User: What surface does this antibody Fv cover on its target, a CpXC domain-containing protein from Streptomycetaceae?

Target: MSVFPGVSRPVIPVLFKAACPQCRARFELGPAALRLAIGASRRTTFYSFTCPECGSAVRKPAGERIIELLTGGGVRTLRLHSTV

Starting Fv: VH: EVQLVESGGGLVQPGGSLRLSCAASGFIFDFSYMNWVRQAPGKGLEWVGEINIKLGGYTTHYAESVKGRFTISRDDSKNSLYLQMNSLKTEDTAVYYCARDDNGYSLDGDDQDVRDPWGQGTTVTVSS VL: DIVMTQTPLSLSVTPGQPASISCKSSQSLPPIVGLNPLNWVLQKPGQSPQRLIYELSNRDSGVPDRFSGSGSGTDFTLKISRVEAEDVGVYYCMQDREGWTFGQGTKLEIK

Modelled complex:
């Protein structure tokens, strides 16, 4: 808690439970460790992170529940521009 | 449970217009990709088009057979999908279905069963 | 445009016997973001279509394990290891890589 009125408190980040499909480790990630990409269709809409245990780049499809979860938790969202 | 209910079908003359609606419930409509599919009497399924979510700019894509004549839109505040059909032709006679396109992937690797239900359909008949 | 071609268009099977439906795409369907863009849809008599198999080989909720999907490139197959009476209907393959495109449908009947 702030010692003085008016001093901003640190934002307590939301933590996301995640798993690596490569090494099967389970861990918690802050929103800065995740990215959400919104493509022209479901097929190009995904989230990504780097596994903190093995270093694998993880990309997985993002459906409605994942989009809600990540945007509500402050994950950076990128809109992919499709020319087609 | 997930429900999609189409409405607005009817009899219309060639060259006419009709607007179909699809009422959605039981899922997060705002983040769901939506499609229209049709089925002419005695024929197979034919995709009509798709619409993106708000985060994707509501962009749309259409089958060549309807491009320029049909417009897909959505109103997320009403959980509703629309199909505006202009310059109707007799070959547009069909049952029209709305369908969502989503899945239940999770962050922790326990992906859930995904249902992509279709509505019951609404019938459009284009004849003189 | 991606064209999907099914064979056979009609199939009559004795209960308990296997069934196989072939689907060919006019161009290769490589995965996008790890998603195989090949699906199977079943329309039972008098009903709306329902998804049966998604992403090539995953059974939708409630689909018995006697249904299996496989394939790669342009060649895809739906197999039913032992056909039962409730399996009657029209089976469609469907790609969702670029819009949606359905095959012509295969009508499965019990003899």
């Amino acid at each position: 808690m702030s010692v003085f009125p008016g001093v901003s408190r640190p934002v307590i980040p939301v933590l996301f439970k995640a798993a690596c499909p490569q090494c099967r480790a389970r861990f918690e990630l802050g929103p800065a460790a995740l990215r959400l990409a919104i493509g022209a269709s479901r097929r190009t809409t995904f989230y990504s992170f780097t596994c903190p245990e093995c270093g694998s780049a993880v990309r997985k499809p993002a459906g409605e529940r994942i989009i809600e979860l990540l945007t509500g938790g402050g994950v950076r969202t990128l809109r992919l521009h499709s020319t087609v | 449970e997930v429900q999609l209910v189409e409405s607005g079908g009817g009899l219309v003359q060639p060259g006419g217009s009709l607007r179909l609606s699809c009422a959605a419930s039981g899922f997060i409509f705002d983040f769901s990709y939506m499609n229209w599919v049709r089925q002419a009497p005695g024929k197979g399924l034919e995709w009509v088009g798709e619409i993106n979510i708000k985060l994707g700019g509501y962009t749309t894509h259409y089958a060549e057979s309807v491009k320029g004549r049909f417009t897909i839109s959505r109103d997320d505040s009403k959980n509703s999908l629309y199909l505006q059909m202009n310059s109707l032709k007799t070959e547009d006679t069909a049952v029209y279905y709305c369908a969502r396109d989503d899945n239940g992937y999770s962050l922790d690797g326990d992906d859930q069963d995904v249902r992509d239900p279709w509505g019951q359909g609404t019938t459009v008949t284009v004849s003189s | 445009d991606i064209v999907m071609t099914q064979t056979p268009l009609s199939l009559s099977v004795t209960p308990g016997q296997p069934a196989s439906i072939s689907c060919k795409s006019s161009q290769s369907l490589p995965p996008i973001v790890g998603l195989n863009p090949l699906n199977w849809v079943l329309q039972k008599p008098g009903q709306s279509p329902q998804r049966l198999i998604y992403e090539l080989s995953n059974r939708d909720s409630g689909v018995p394990d006697r249904f299996s999907g496989s394939g790669s490139g342009t060649d895809f197959t739906l197999k039913i290891s032992r056909v039962e009476a409730e399996d009657v209907g029209v089976y469609y393959c469907m790609q969702d890589r670029e819009g949606w495109t359905f095959g012509q449908g295969t009508k499965l009947e019990i003899k």

Expert: It covers the target's basic loop around Arg42 and Arg43, a helix bearing the acidic Glu64 and Glu68, and hydrophobic strand residues including Phe16, Ile38 and Phe46. HC and LC denote the antibody's heavy and light chains, each numbered sequentially. All structures and outcomes here are computed, with each mutant judged by a predicted interface score rather than an experiment.

User: What does LC Arg97 to Leu do?

Expert: It is predicted to stabilize the complex, and this mutant becomes the baseline. Either side chain at this CDR-L3 position only grazes target Arg43, while LC Val33 gains packing against target Pro61. Removing a positive charge beside the basic loop plausibly eases repulsion.

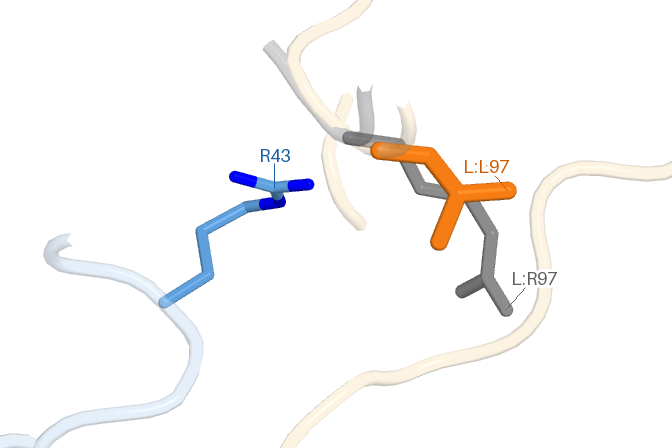
LC Arg97 to Leu beside target Arg43, with the old side chain gray, the new one orange and the target blue. Only one of the repeated predictions is pictured each time, with dashes for its possible hydrogen bonds; the text goes by what most predictions agree on, which may be fewer bonds.

User: And HC Leu55 to Tyr?

Expert: This mutant is far inferior by the score. In CDR-H2, leucine rests against target Ile38, and its backbone hydrogen-bonds to target Arg79. Tyrosine yields no reliable pose, so crowding by its larger ring is only a guess.

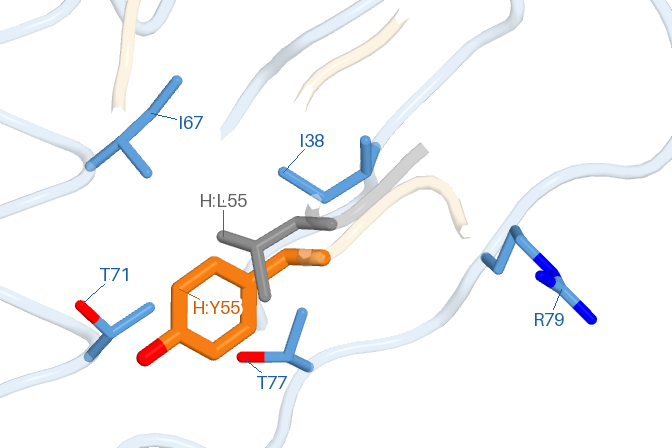
HC Leu55 to Tyr near target Ile38, Ile67 and Arg79.

User: What about HC Leu55 to Glu?

Expert: It is predicted to destabilize the complex, so leucine stays. Glutamate still touches target Ile38, but the backbone bond to Arg79 disappears. Together, the two mutants suggest that this spot suits a moderately sized, nonpolar side chain.

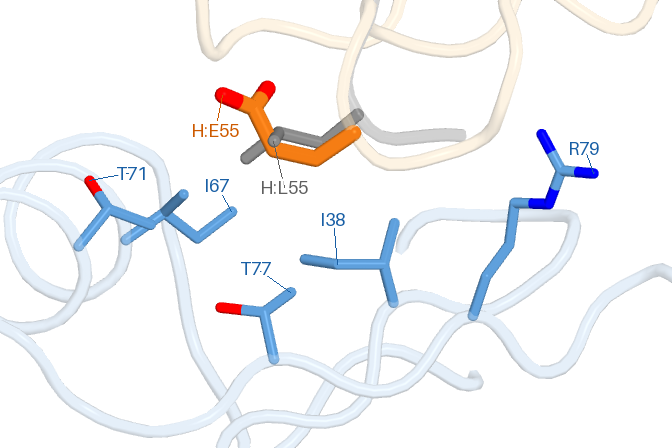
HC Leu55 to Glu near target Ile38, Ile67 and Arg79.

User: How does HC Tyr33 to Leu fare?

Expert: The score places it far below the baseline. This CDR-H1 tyrosine lies against target Ser41, Arg42 and Thr45, hydrogen-bonding to Thr45 and the Gly39 backbone. The mutant cannot be placed confidently, perhaps because leucine offers neither the flat ring nor the hydroxyl.

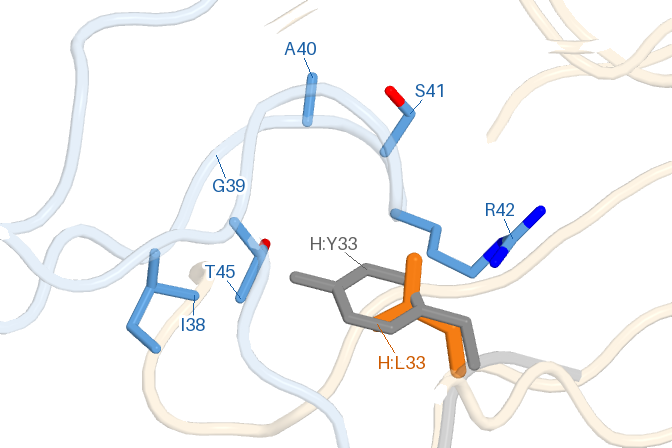
HC Tyr33 to Leu with target Gly39, Ser41, Arg42 and Thr45.

User: What happens with LC Asp96 to Lys?

Expert: Strong destabilization is predicted. The CDR-L3 aspartate forms salt bridges with target Arg42 and Arg43. No dependable pose emerges with lysine, whose positive charge would presumably repel both.

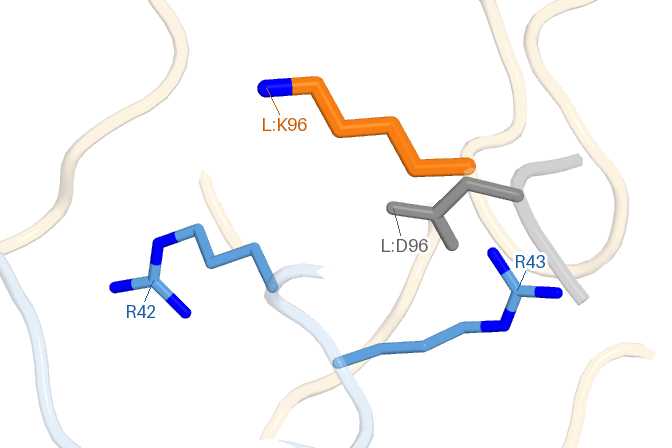
LC Asp96 to Lys beside target Arg42 and Arg43.

User: And HC Ile28 to Thr?

Expert: It is superior by the score and joins LC Leu97 in the baseline. In CDR-H1, isoleucine contacts target Glu64, Arg65 and Glu68, with a backbone hydrogen bond to Glu64. Threonine keeps that bond and the glutamate packing, and adds hydrogen bonds to both glutamates. A hydroxyl seems to suit this acidic helix, even though HC Ser32 loses its bond to target Glu64, and HC Tyr33 its bond to target Gly39.

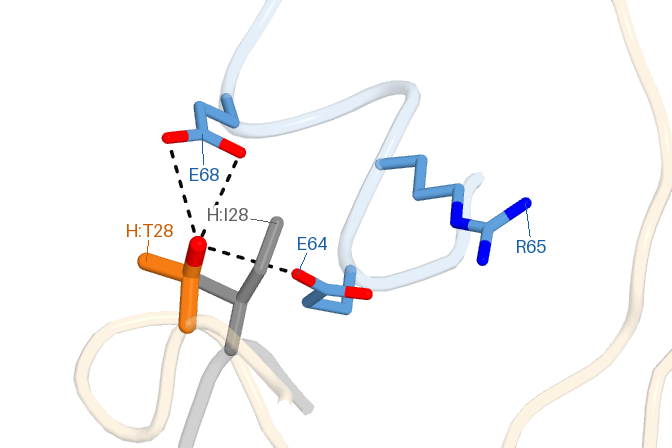
HC Ile28 to Thr against target Glu64, Arg65 and Glu68.

User: What does HC Asn52 to Leu do?

Expert: It is predicted to destabilize the complex greatly. This CDR-H2 asparagine hydrogen-bonds to the target backbone at Gly39 and Ala40. Leucine's side chain cannot do so, a likely explanation, although the mutant's pose is uncertain.

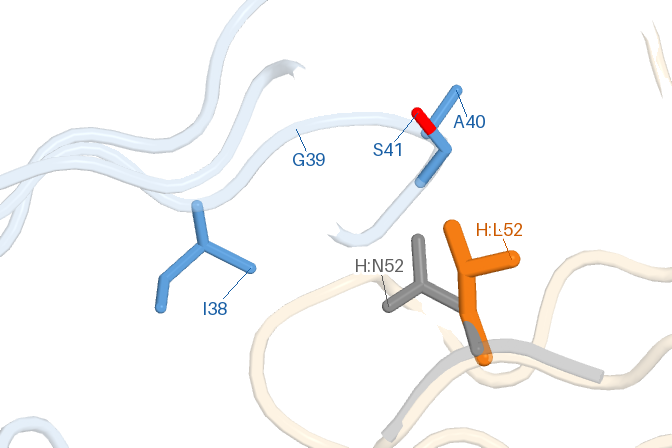
HC Asn52 to Leu near target Gly39 and Ala40.

User: How about HC Gly56 to Asp?

Expert: By the score, it is far inferior. The CDR-H2 glycine only brushes target Ile38 and Arg79, and the mutant has no trustworthy pose. Such light contacts explain little; the loop may need glycine's small size or backbone freedom.

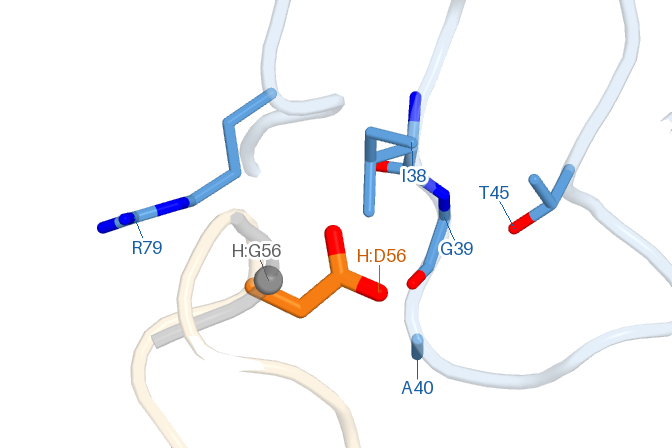
HC Gly56 to Asp, overlaid on the baseline pose, with target Ile38 and Arg79.

User: And LC Val33 to Glu?

Expert: The score is essentially unchanged, and the baseline keeps valine. In CDR-L1, valine nestles against target Phe46, Arg59, Lys60 and Pro61. Glutamate retains the Phe46 and Arg59 contacts and forms a salt bridge with Arg59, which may offset the lost packing.

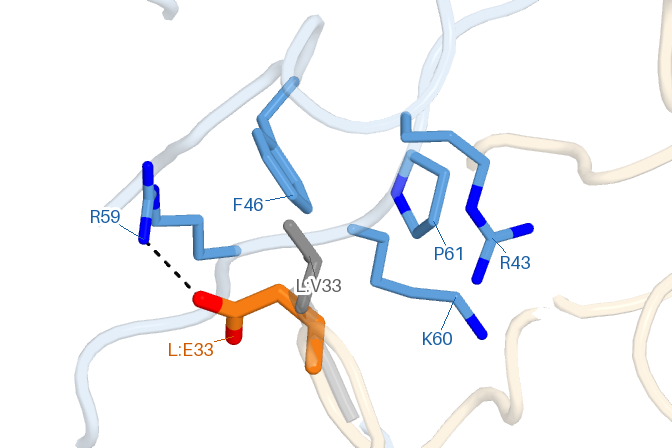
LC Val33 to Glu among target Phe46, Arg59, Lys60 and Pro61.

User: What comes of HC Gly56 to Tyr?

Expert: The prediction is a large destabilization. Glycine's faint contact with target Ile38 and Arg79 gives way to an unresolved pose. Since a neutral ring fares like aspartate, charge alone is unlikely to be the problem.

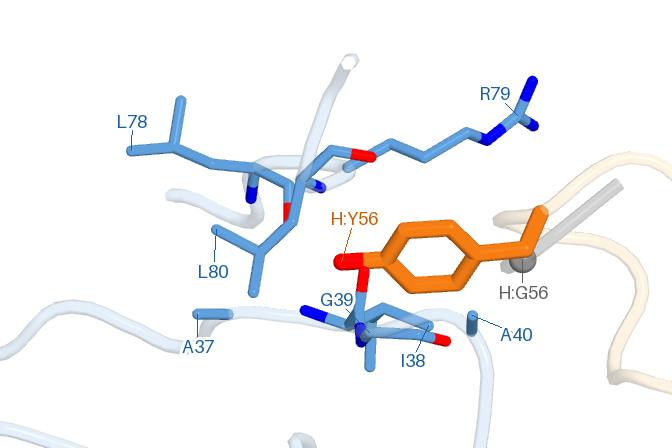
HC Gly56 to Tyr, overlaid on the baseline pose, near target Ile38, Gly39 and Arg79.

User: What about HC Ile53 to Pro?

Expert: This mutant is much inferior by the score. The CDR-H2 isoleucine makes hydrophobic contact with both target Ile38 on a strand and Ile67 on the helix. Proline could shrink that contact or distort the loop, but there is no reliable structure to tell which.

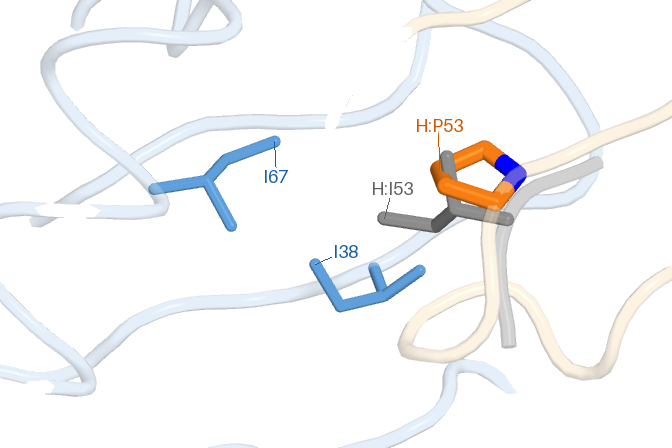
HC Ile53 to Pro, overlaid on the baseline pose, with target Ile38 and Ile67.

User: And HC Asp101 to Lys?

Expert: It is predicted to destabilize the complex severely. The CDR-H3 aspartate lies against target Arg42 and forms a salt bridge with it. Lysine leaves the pose uncertain and, as at LC position 96, probably turns attraction into repulsion.

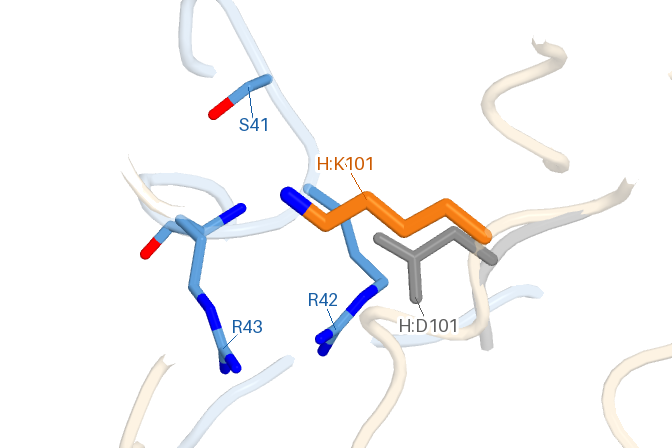
HC Asp101 to Lys, overlaid on the baseline pose, beside target Ser41, Arg42 and Arg43.

User: How does HC Phe31 to Asn compare?

Expert: It is inferior by the score. The CDR-H1 phenylalanine covers target Glu64, Ile67 and Glu68. Asparagine still touches Glu64 and Ile67, and hydrogen-bonds to Glu68 and the Glu64 backbone. However, HC Thr28 loses its contacts with target Glu68, and HC Arg100 its salt bridge with target Glu64. The new bonds apparently cannot repay those losses and the missing ring.

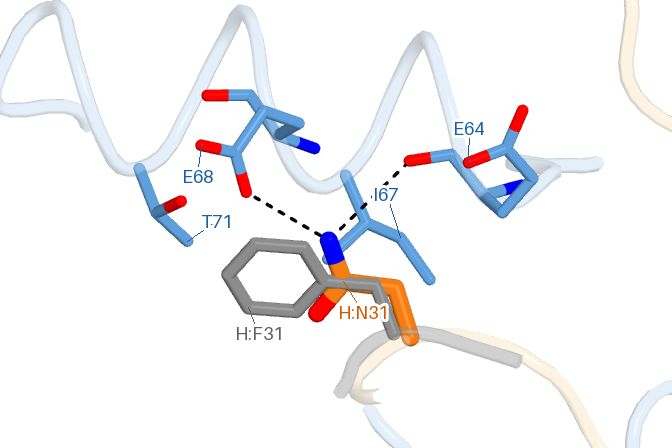
HC Phe31 to Asn against target Glu64, Ile67 and Glu68.

User: What does HC Arg100 to Gly do?

Expert: The complex is predicted to be much less stable. The CDR-H3 arginine pairs with target Glu64, whereas glycine makes no lasting target contact. HC Leu55 also loses its backbone bond to target Arg79, though HC Tyr33 regains its bond to target Gly39. Both the lost charge pair and a looser loop could contribute.

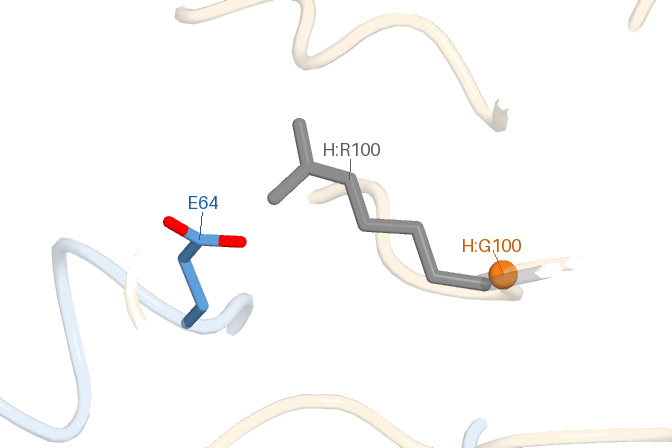
HC Arg100 to Gly beside target Glu64.

User: And HC Gly56 to Phe?

Expert: It is far inferior by the score. Where glycine hardly reaches the target, phenylalanine presses against Ile38, Gly39, Ala40 and Arg79, with a backbone hydrogen bond to Arg79. HC Tyr33 and HC Asn52 gain contacts too, but the latter loses its bond to target Gly39. The added contacts do not explain the result; alongside aspartate and tyrosine, it suggests that a side chain here strains the loop.

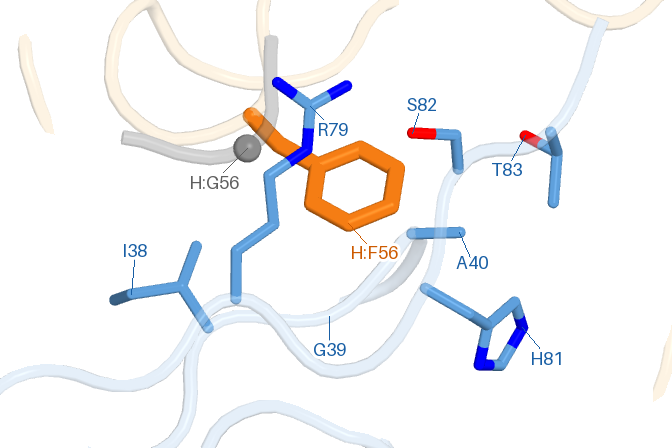
HC Gly56 to Phe among target Ile38, Gly39, Ala40 and Arg79.

User: What about LC Asn36 to Thr?

Expert: This mutation is predicted to stabilize the complex and enters the baseline. The CDR-L1 asparagine makes a backbone hydrogen bond to target Arg43, while threonine has no persistent target contact. The contacts do not account for the gain.

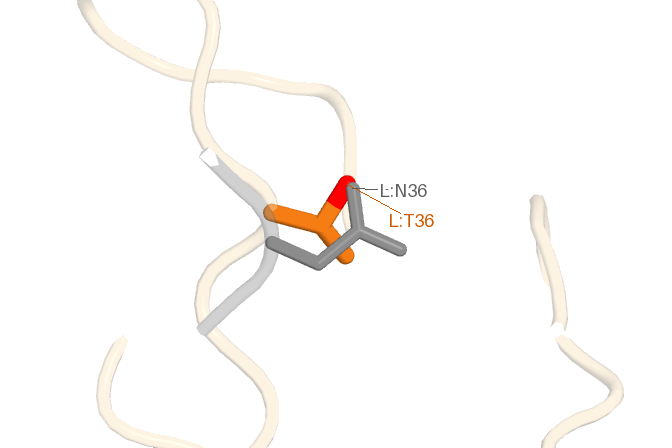
LC Asn36 to Thr, with no target residue close enough to draw.

User: Which design ranks highest overall?

Expert: The one combining LC Arg97 to Leu, HC Ile28 to Thr and LC Asn36 to Thr, which is far superior to the start by the score and has a confidently predicted interface.

Final Fv: VH: EVQLVESGGGLVQPGGSLRLSCAASGFTFDFSYMNWVRQAPGKGLEWVGEINIKLGGYTTHYAESVKGRFTISRDDSKNSLYLQMNSLKTEDTAVYYCARDDNGYSLDGDDQDVRDPWGQGTTVTVSS VL: DIVMTQTPLSLSVTPGQPASISCKSSQSLPPIVGLTPLNWVLQKPGQSPQRLIYELSNRDSGVPDRFSGSGSGTDFTLKISRVEAEDVGVYYCMQDLEGWTFGQGTKLEIK

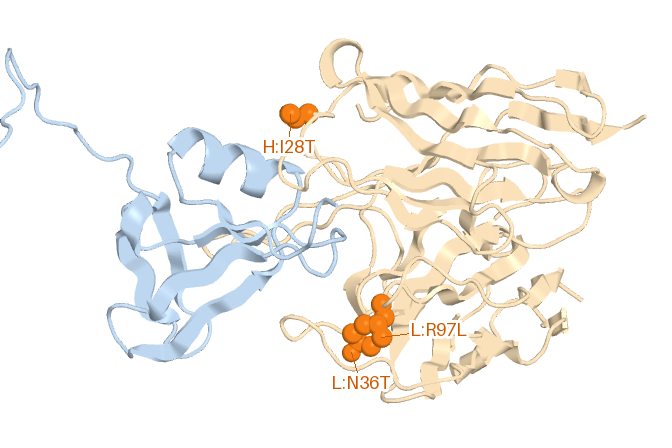
The final complex, with the target pale blue, the binder pale orange and side chains that differ from the start as orange spheres.

User: What does this target want from a binder?

Expert: The predictions favor matched charges: acids at HC Asp101 and LC Asp96 for the target's basic loop, neutral LC Leu97 beside them, and HC Arg100 opposite target Glu64. The target helix suits the hydroxyl of HC Thr28 and the ring of HC Phe31. Target Ile38 suits aliphatic HC Ile53 and HC Leu55, while the adjoining loop takes hydrogen bonds from HC Tyr33 and HC Asn52. HC Leu107 covers target Phe16, Ala18 and Tyr47, though no mutant tests it.

The predictions also favor threonine at LC position 36 and tolerate valine or glutamate at LC position 33. They argue against positive charges near the basic loop, replacing HC Gly56, putting proline at HC position 53, and trading the hydrophobic side chains at HC positions 31 and 55 for polar ones.